# Reading the interface between a minibinder and a DUF35 domain-containing protein

The starting design was a 64-residue minibinder that laid four beta strands against its target, a DUF35 domain-containing protein. All structures and binding outcomes described here were computational predictions, and none came from an assay.

Target sequence: MFSRVCKMSIEEQVIENAKNGKLLTHKCTECGYLHLSTAYFCRECGSKGFEDVLLDGIGKIATYTIITVPPAGFEKYTPYAFVVLEVDNSDLRISGFMAGIATPADLPVGTPAKITGFDERGIIIEKQ

Starting design: QYEWYNVRPGPLGTYIIEIELKNGNFVAVRVDKKDPDRIYGVAVEKEPVSIEEARRLVRDILSQ

Folding the sequences together gives this model.
């Protein structure tokens, strides 16, 4: 950090870690509760003290919706799902993009999945 | 109505809003940054949430 002329923003750090299959989180220094890195204060105790913790972006699909009428610019990605990953070893949920999901049979709730990257679709999540 | 929420940047000029409701339901919404009525996706864990309810949640959260 001290050897760099310019620090990466929180957003840039989240992107780089997602590209490496990791999820950057904030752990409350007072009580240990984990948050996504966008939290300003601890939901459990109100502290503003955090330390960074990298989690493996591995877990299972908690829920999703299949996108059949996509926003402009996403037509080429259909069919896909907007998914919520429940991250192992935590209570955290993180949303992302999963390609190739056209019906509920393609993605039963509880399917093992992982973060594999980041691009114009956001956090990319794939079946494990 | 909600216990906790998260607002973070999403792709193509959107927010992703992740909401834990007091009733234990979890709601994730992808919404346009410039038009909070324009919802691109809603995923819910336990009980369905209508588009109109999602819009109300989004407006309330973004107005804070």

On the binder's first strand, Trp4 rested against target Phe41 and Arg43, and Pro11 reached the target loop around Arg121. Binder Arg8 and, on the second strand, Glu18 hydrogen-bonded to target Ser95. The third strand covered target Phe82 and Val84, while the fourth ran beside target Thr63 and Tyr64.

Each variant was made by swapping residues in the parent, meaning the best binder up to that point.

## The third strand and its neighbours

The first variant changed valine 7 to methionine and phenylalanine 26 to proline. Val7 had no lasting target contact, whereas Phe26 lay against target Val84 and Arg93. The pair was a large loss for predicted binding, and no reliable bound arrangement emerged. Proline lacks a backbone NH and fits poorly in a strand, making it the likelier culprit, though the swaps were not separated.

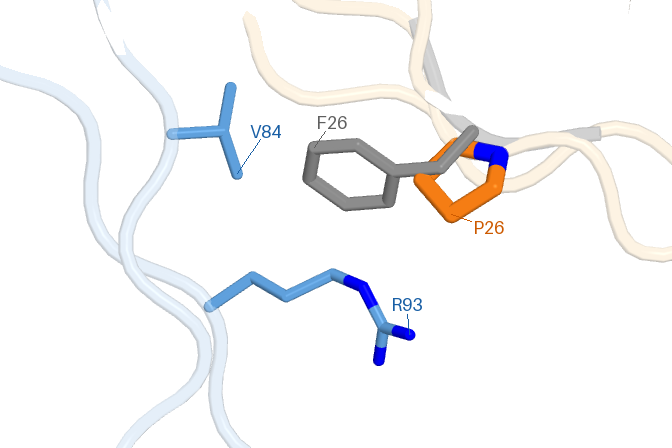
Phenylalanine 26 to proline, overlaid on the parent's pose, with the old side chain gray, the new one orange, and target Val84 and Arg93 blue. Only one of the repeated predictions is pictured each time, with dashes for its possible hydrogen bonds; the discussion ignores those that don't recur across predictions.

Next, phenylalanine 26 to histidine was paired with valine 29 to tyrosine, replacing the ring on target Val84 and Arg93 and a side chain that only grazed target Phe82. With these swaps, the modelled complex appeared far less stable than the parent's. The binder could not be placed with confidence. A polar ring may have suited the valine poorly, or the bulky tyrosine may have crowded its surroundings.

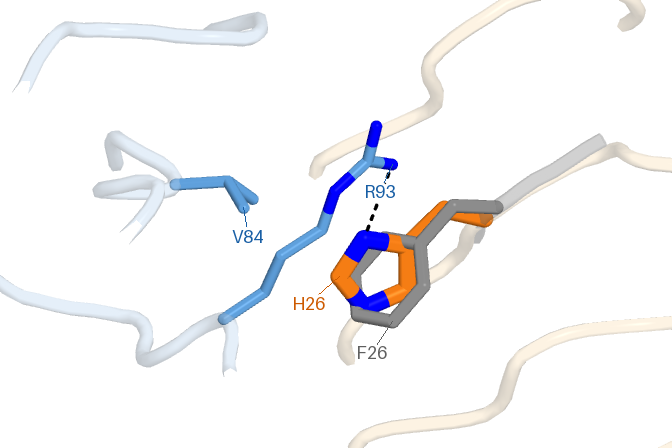
Phenylalanine 26 to histidine, beside target Val84 and Arg93.

Another variant combined proline 11 to leucine, glutamate 18 to serine and arginine 30 to tyrosine. Pro11 had touched target Phe74, Arg121 and Gly122, Glu18 had bonded to target Ser95, and Arg30 had met target Phe74 and Phe82. So edited, the binder was predicted to bind much less strongly. It found no convincing position, and with several contact points altered together, the cause remained open.

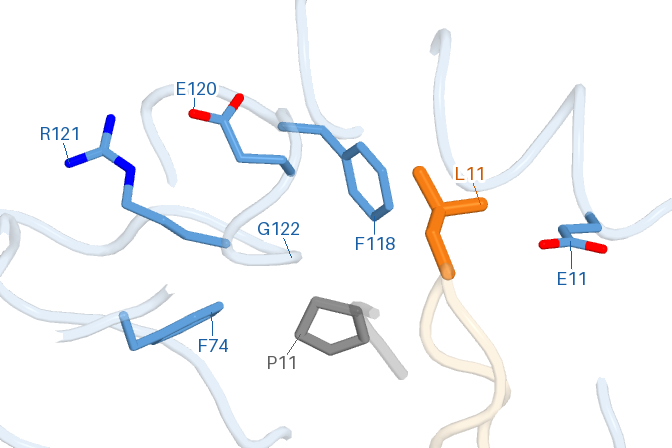
Proline 11 to leucine, overlaid on the parent's pose near target Phe74, Phe118, Arg121 and Gly122.

## Along the fourth strand

Arginine 8 to lysine came with valine 29 to glutamate and glutamate 45 to arginine. Arg8 had contacted target Ile94 and the Ser95 backbone, and Val29 had brushed target Phe82. Glu45, just past the fourth strand, had rested on target Ala62 and Thr63 and formed a salt bridge with target Arg93. The combination was a large loss for computed binding and left no trustworthy pose. Reversing a charge beside an arginine plausibly contributed.

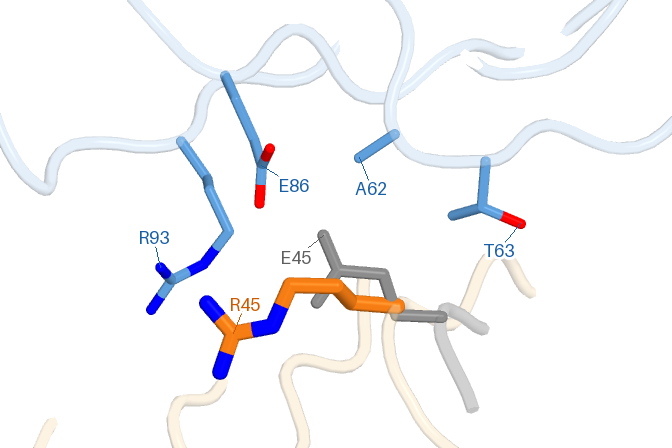
Glutamate 45 to arginine, with target Ala62, Thr63, Glu86 and Arg93.

Alanine 43 to serine and valine 44 to lysine altered the strand itself, where Ala43 touched target Tyr64 and the Val44 backbone hydrogen-bonded to target Thr63. Carrying both, the predicted complex looked much less stable than the parent's, and its geometry was uncertain. A backbone bond needs no particular side chain, but losing strand-favoring valine might have loosened the segment that presented it.

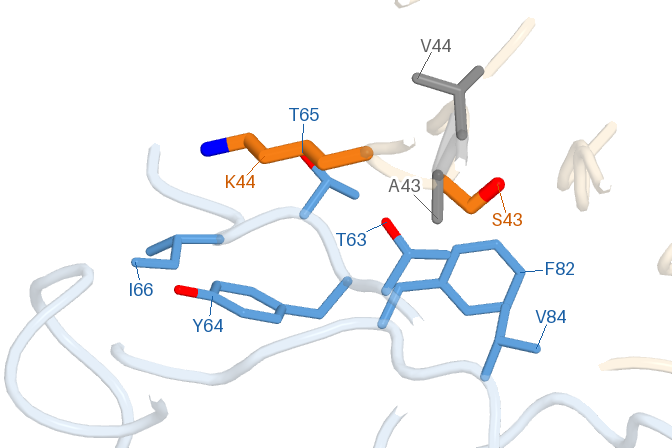
Alanine 43 to serine and valine 44 to lysine, overlaid on the parent's pose near target Thr63, Tyr64 and Thr65.

Valine 7 to methionine and glutamate 45 to arginine were then tried with glutamate 18 to glycine. Val7 had no steady partner, while the glutamates had held target Arg93 and Ser95, respectively. This binder was expected to bind less strongly. Met7 skimmed target Thr38, Gly18 made no lasting contact, and binder Arg30 left target Phe74. Arg45 touched target Ala62 and paired with target Glu86, but sat near the positive Arg93. The new salt bridge apparently did not repay what was lost.

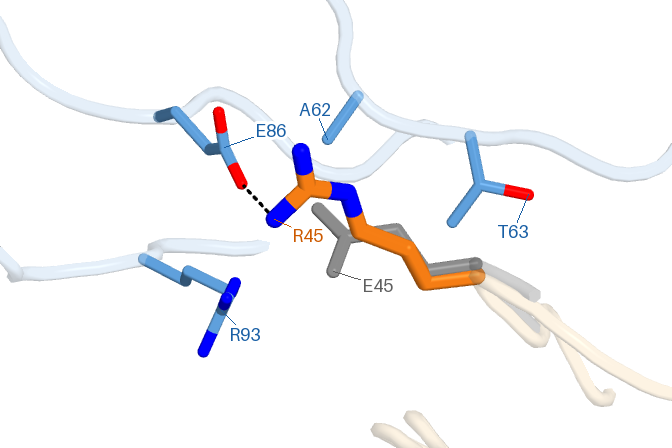
Glutamate 45 to arginine, near target Glu86 and Arg93.

Glycine 41 to glutamine was made alone, at a position that had scarcely reached target Thr65, Ile67 and Phe82. The swap was a gain for predicted binding. Gln41 settled against target Ile67 and Phe82, probably filling space that glycine left empty. The binder's Val42 backbone gained a hydrogen bond to target Thr65, and binder Trp4 reached target His35, although binder Arg30 came off target Phe82. This variant became the parent.

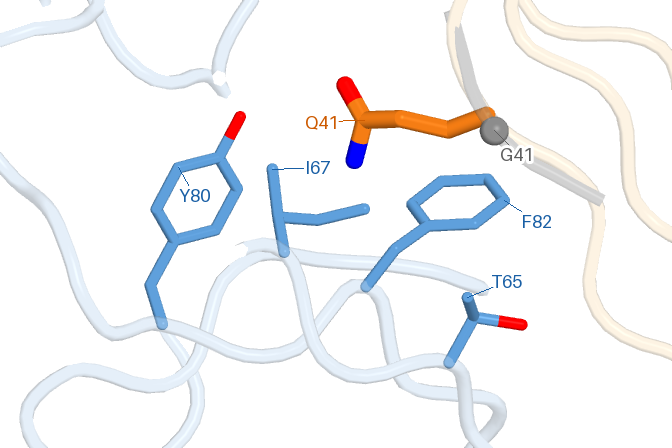
Glycine 41 to glutamine, among target Thr65, Ile67, Tyr80 and Phe82.

## Across the face of the sheet

Glycine 10 to asparagine was joined by glutamate 20 to aspartate. Gly10 had no regular partner, and Glu20 had formed a salt bridge with target Arg43. With this pair, the modelled complex appeared more stable than the parent's. Asp20 kept the bridge, Asn10 brushed target Gly122, and binder Pro11 traded target Phe74 and Arg121 for Phe118 and Glu120. Either a shorter, less flexible acid or a reseated first strand could have helped. Both swaps were carried forward.

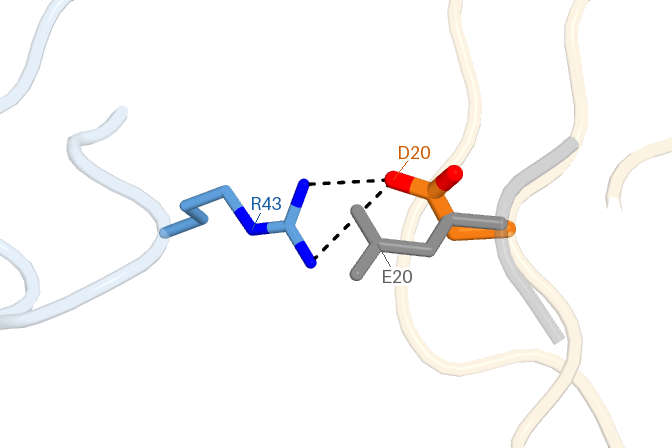
Glutamate 20 to aspartate, beside target Arg43.

The next swaps were glutamate 18 to leucine, valine 29 to methionine and valine 44 to serine. The old residues had, respectively, bonded to target Ser95, grazed target Phe82 and made the backbone bond to target Thr63. The edited binder was predicted to bind far less strongly. It shifted on the target, none of the new residues held a contact, and binder Asp20 parted from target Arg43. Leucine's side chain cannot hydrogen-bond, which may have contributed to the slip.

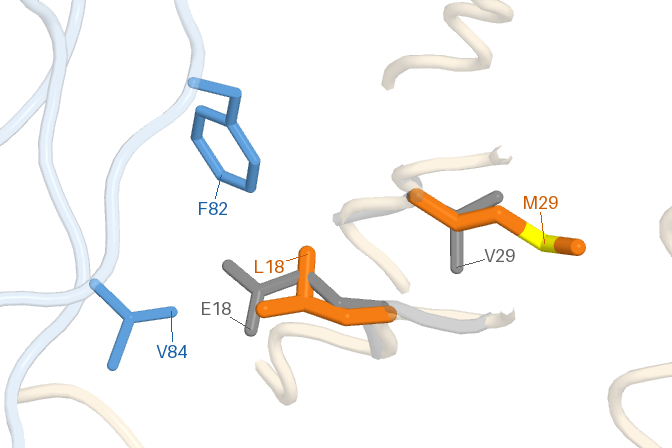
Glutamate 18 to leucine and valine 29 to methionine near target Phe82 and Val84, with the parent overlaid on the variant's pose.

Asparagine 6 to leucine accompanied glutamine 41 to isoleucine. In this parent, Asn6 touched target Leu36, while Gln41 lay among target Ile67, Tyr80 and Phe82 and hydrogen-bonded to the tyrosine. The two swaps were a large loss for modelled binding, with no dependable pose. Adding hydrophobic groups beside hydrophobic neighbours was evidently not enough.

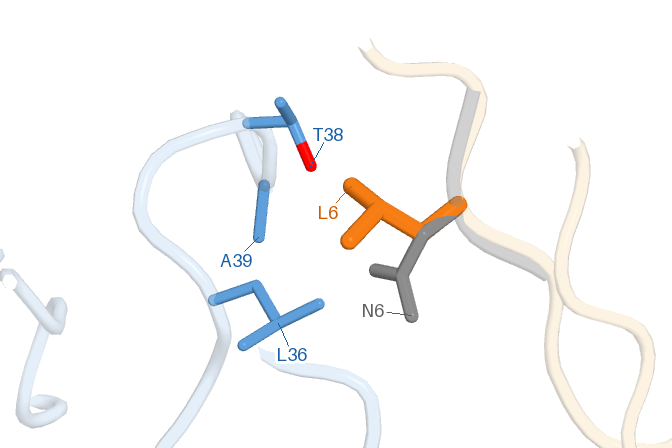
Asparagine 6 to leucine, overlaid on the parent's pose near target Leu36, Thr38 and Ala39.

Proline 11 to isoleucine, valine 42 to phenylalanine and glutamate 45 to aspartate came together. Pro11 had met target Phe118, Glu120 and Gly122, Val42 had bonded to target Thr65, and Glu45 had engaged target Thr63 and Arg93. The computed complex appeared less stable than the parent's. Ile11 retained only target Glu120, and Phe42 kept the backbone bond. Asp45 kept its partners but lay near the negative target Glu86, and binder Asp20 switched from target Arg43 to Arg93. Charge repulsion and poorer loop packing were both plausible costs.

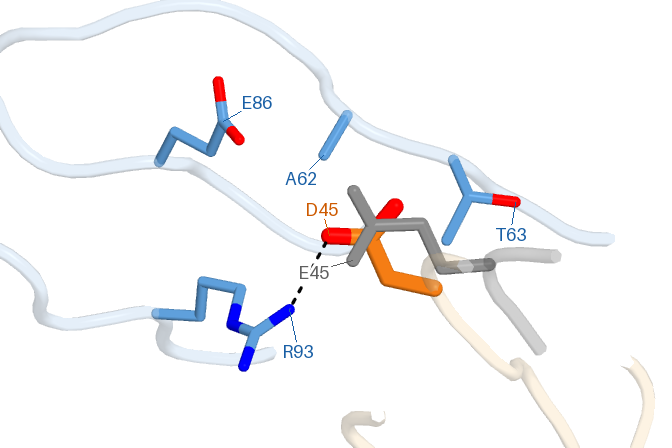
Glutamate 45 to aspartate, with target Thr63, Glu86 and Arg93.

Glutamine 41 to isoleucine was then tested by itself, at the site lined by target Ile67, Tyr80 and Phe82. With this single swap, the binder was expected to bind much less strongly, and its placement was unresolved. The missing hydrogen bond to target Tyr80 seemed an incomplete explanation, since glycine had also lacked it. More likely, isoleucine's branching close to the backbone did not fit.

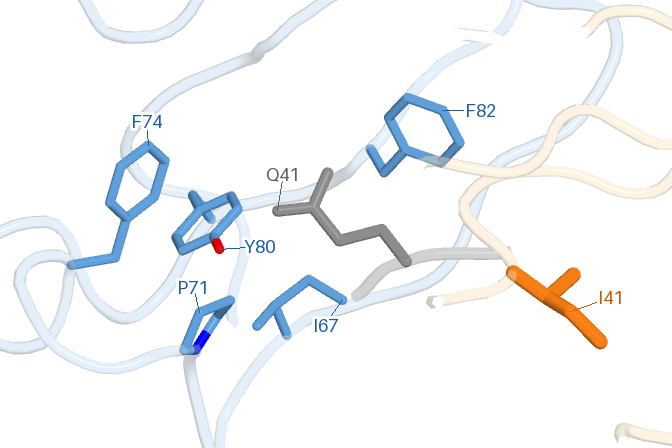
Glutamine 41 to isoleucine, overlaid on the parent's pose among target Ile67, Tyr80 and Phe82.

## The loop after the first strand and the central surface

Leucine 12 to tryptophan and isoleucine 16 to threonine replaced side chains resting on target Phe74 and Phe82, respectively. Together they were a loss for predicted binding. Trp12 lay instead against target Asp119 and Glu120, and Thr16 only skimmed target Ser95. Binder Pro11 left target Glu120 and Gly122, though binder Arg30 gained hydrogen bonds to that loop's backbone. Giving up nonpolar contact with the aromatic rings probably outweighed the additions.

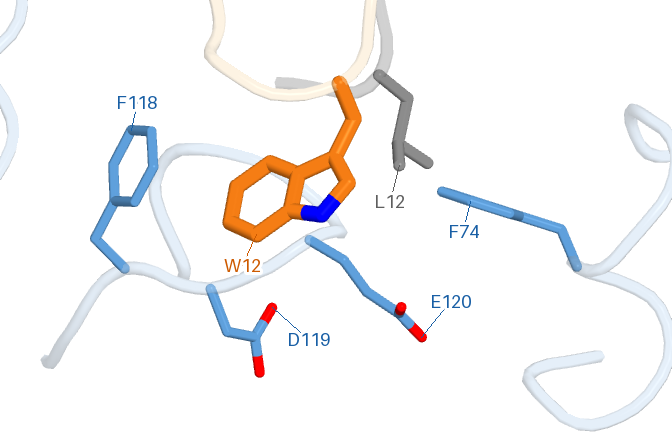
Leucine 12 to tryptophan, with target Phe74, Phe118, Asp119 and Glu120.

Phenylalanine 26 to glutamate changed only the residue covering target Val84 and Arg93. Carrying it, the modelled complex appeared far less stable than the parent's, and no credible pose formed. An acid might seem a natural partner for arginine, but this site apparently needed a broad nonpolar face against the valine and the arginine's long side chain.

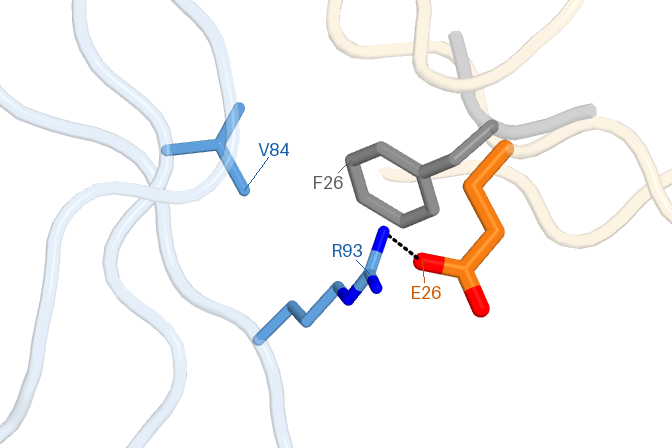
Phenylalanine 26 to glutamate, beside target Val84 and Arg93.

Arginine 30 to phenylalanine was combined with tyrosine 40 to phenylalanine and glutamine 41 to glycine. Arg30 had touched target Phe74, Tyr40 target Pro71, and Gln41 target Ile67, Tyr80 and Phe82. So edited, the binder was predicted to bind more strongly. Phe30 nestled among target Ile67, Pro71, Phe82 and Phe97, and Phe40 covered target Pro70 and Pro71. Gly41 made only glancing contact, and binder Val42 lost its bond to target Thr65.

The Phe30 ring may have taken over the hydrophobic surface that glutamine had covered, although no variant isolated its contribution. All three swaps passed into the new parent.

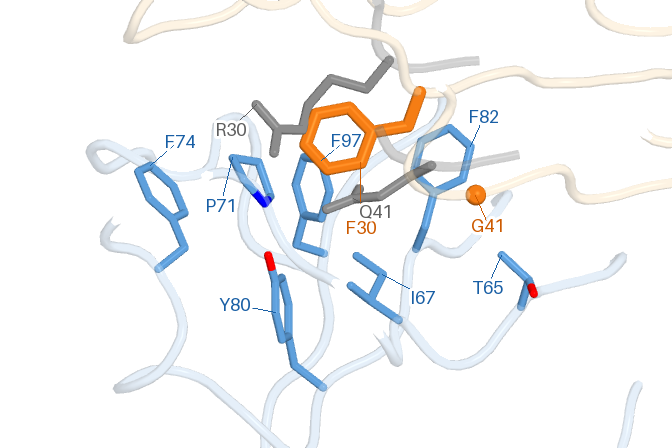
Arginine 30 to phenylalanine and glutamine 41 to glycine, among target Ile67, Pro71, Phe82 and Phe97.

Arginine 8 to methionine came with phenylalanine 26 to isoleucine. Arg8 had engaged target Ile94 and the Ser95 backbone, and Phe26 still covered target Val84 and Arg93. The pair was a loss for computed binding. Met8 merely brushed target Leu36 and Thr38, Ile26 hardly reached target Arg93, and binder Glu18 lost its bond to the target's Ser95 backbone. Methionine could not donate arginine's hydrogen bond, and isoleucine seemed too short to replace the ring, so either might have mattered.

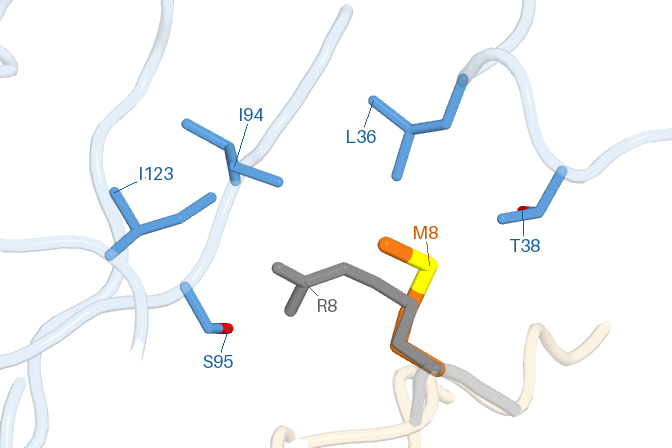
Arginine 8 to methionine, with target Leu36, Thr38, Ile94 and Ser95.

Leucine 12 to glutamate was paired with valine 42 to isoleucine. Leu12 had lain against target Phe74 and Glu120, while Val42 grazed target Thr65. With both swaps, the predicted complex appeared about as stable as the parent's. Glu12 still touched target Phe74, despite the like charge of target Glu120 nearby, and Ile42 remained marginal. Perhaps the loop was exposed enough for water to soften the repulsion. The parent was retained.

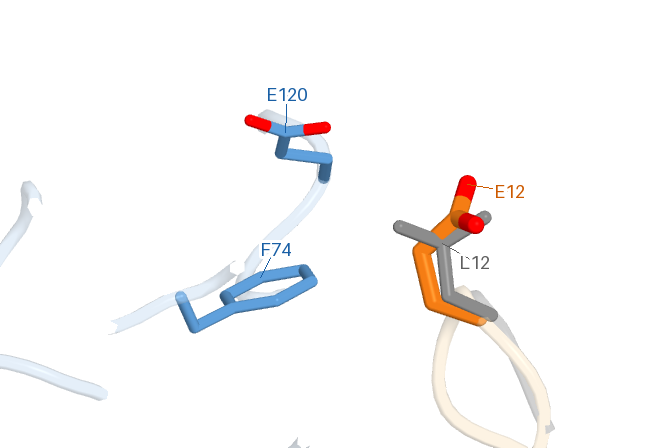
Leucine 12 to glutamate, beside target Phe74 and Glu120.

Phenylalanine 30 to methionine was made with valine 42 to asparagine. Phe30 had contacted target Ile67, Pro71, Phe82 and Phe97, and Val42 had just reached target Thr65. This binder was expected to bind far less strongly. Met30 kept only target Ile67 and Phe82, and Asn42 stayed peripheral. Binder Ile16 also lost target Phe97, and binder Pro11 lost target Arg121 and Gly122. A flexible chain probably filled the site less well than a ring, though asparagine may also have weakened the fourth strand.

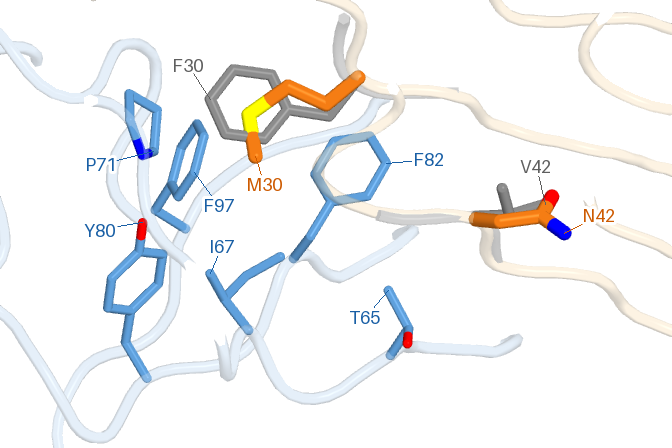
Phenylalanine 30 to methionine and valine 42 to asparagine, with target Thr65, Ile67, Pro71, Phe82 and Phe97.

## The interface as a whole

The best design carried glycine 10 to asparagine, glutamate 20 to aspartate, arginine 30 to phenylalanine and tyrosine 40 to phenylalanine, with position 41 back at glycine. Its predicted binding was far better than the starting design's, and its interface was modelled with confidence.

Final design: QYEWYNVRPNPLGTYIIEIDLKNGNFVAVFVDKKDPDRIFGVAVEKEPVSIEEARRLVRDILSQ

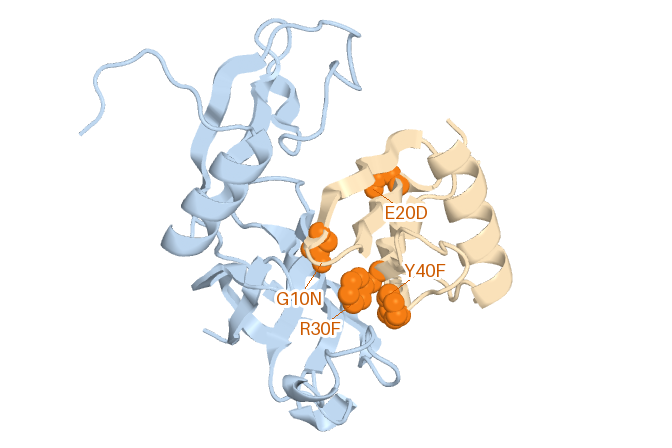
The final complex, with the target pale blue, the binder pale orange, and side chains that differ from the start as orange spheres.

The predictions favored an aromatic centre on the binder: Phe26 over target Val84 and Arg93, Phe30 among target Ile67, Pro71, Phe82 and Phe97, and Phe40 against target Pro70 and Pro71, with nonpolar binder Ile16 alongside. Around it, they favored binder Arg8 and Glu18 hydrogen-bonding to target Ser95, binder Asp20 and Glu45 pairing with target Arg43 and Arg93, and binder Asn10 and Pro11 meeting the target loop at Arg121.

Glycine and glutamine each served at binder position 41, in different surroundings, and glutamate at 12 with isoleucine at 42 was tolerated. The clearest things to avoid, each tested alone, were glutamate at 26 and isoleucine at 41. Combined swaps argued more tentatively against other replacements of binder Phe26, removing the acid at 18, placing a positive charge at 45, and exchanging the ring at 30 for a flexible chain.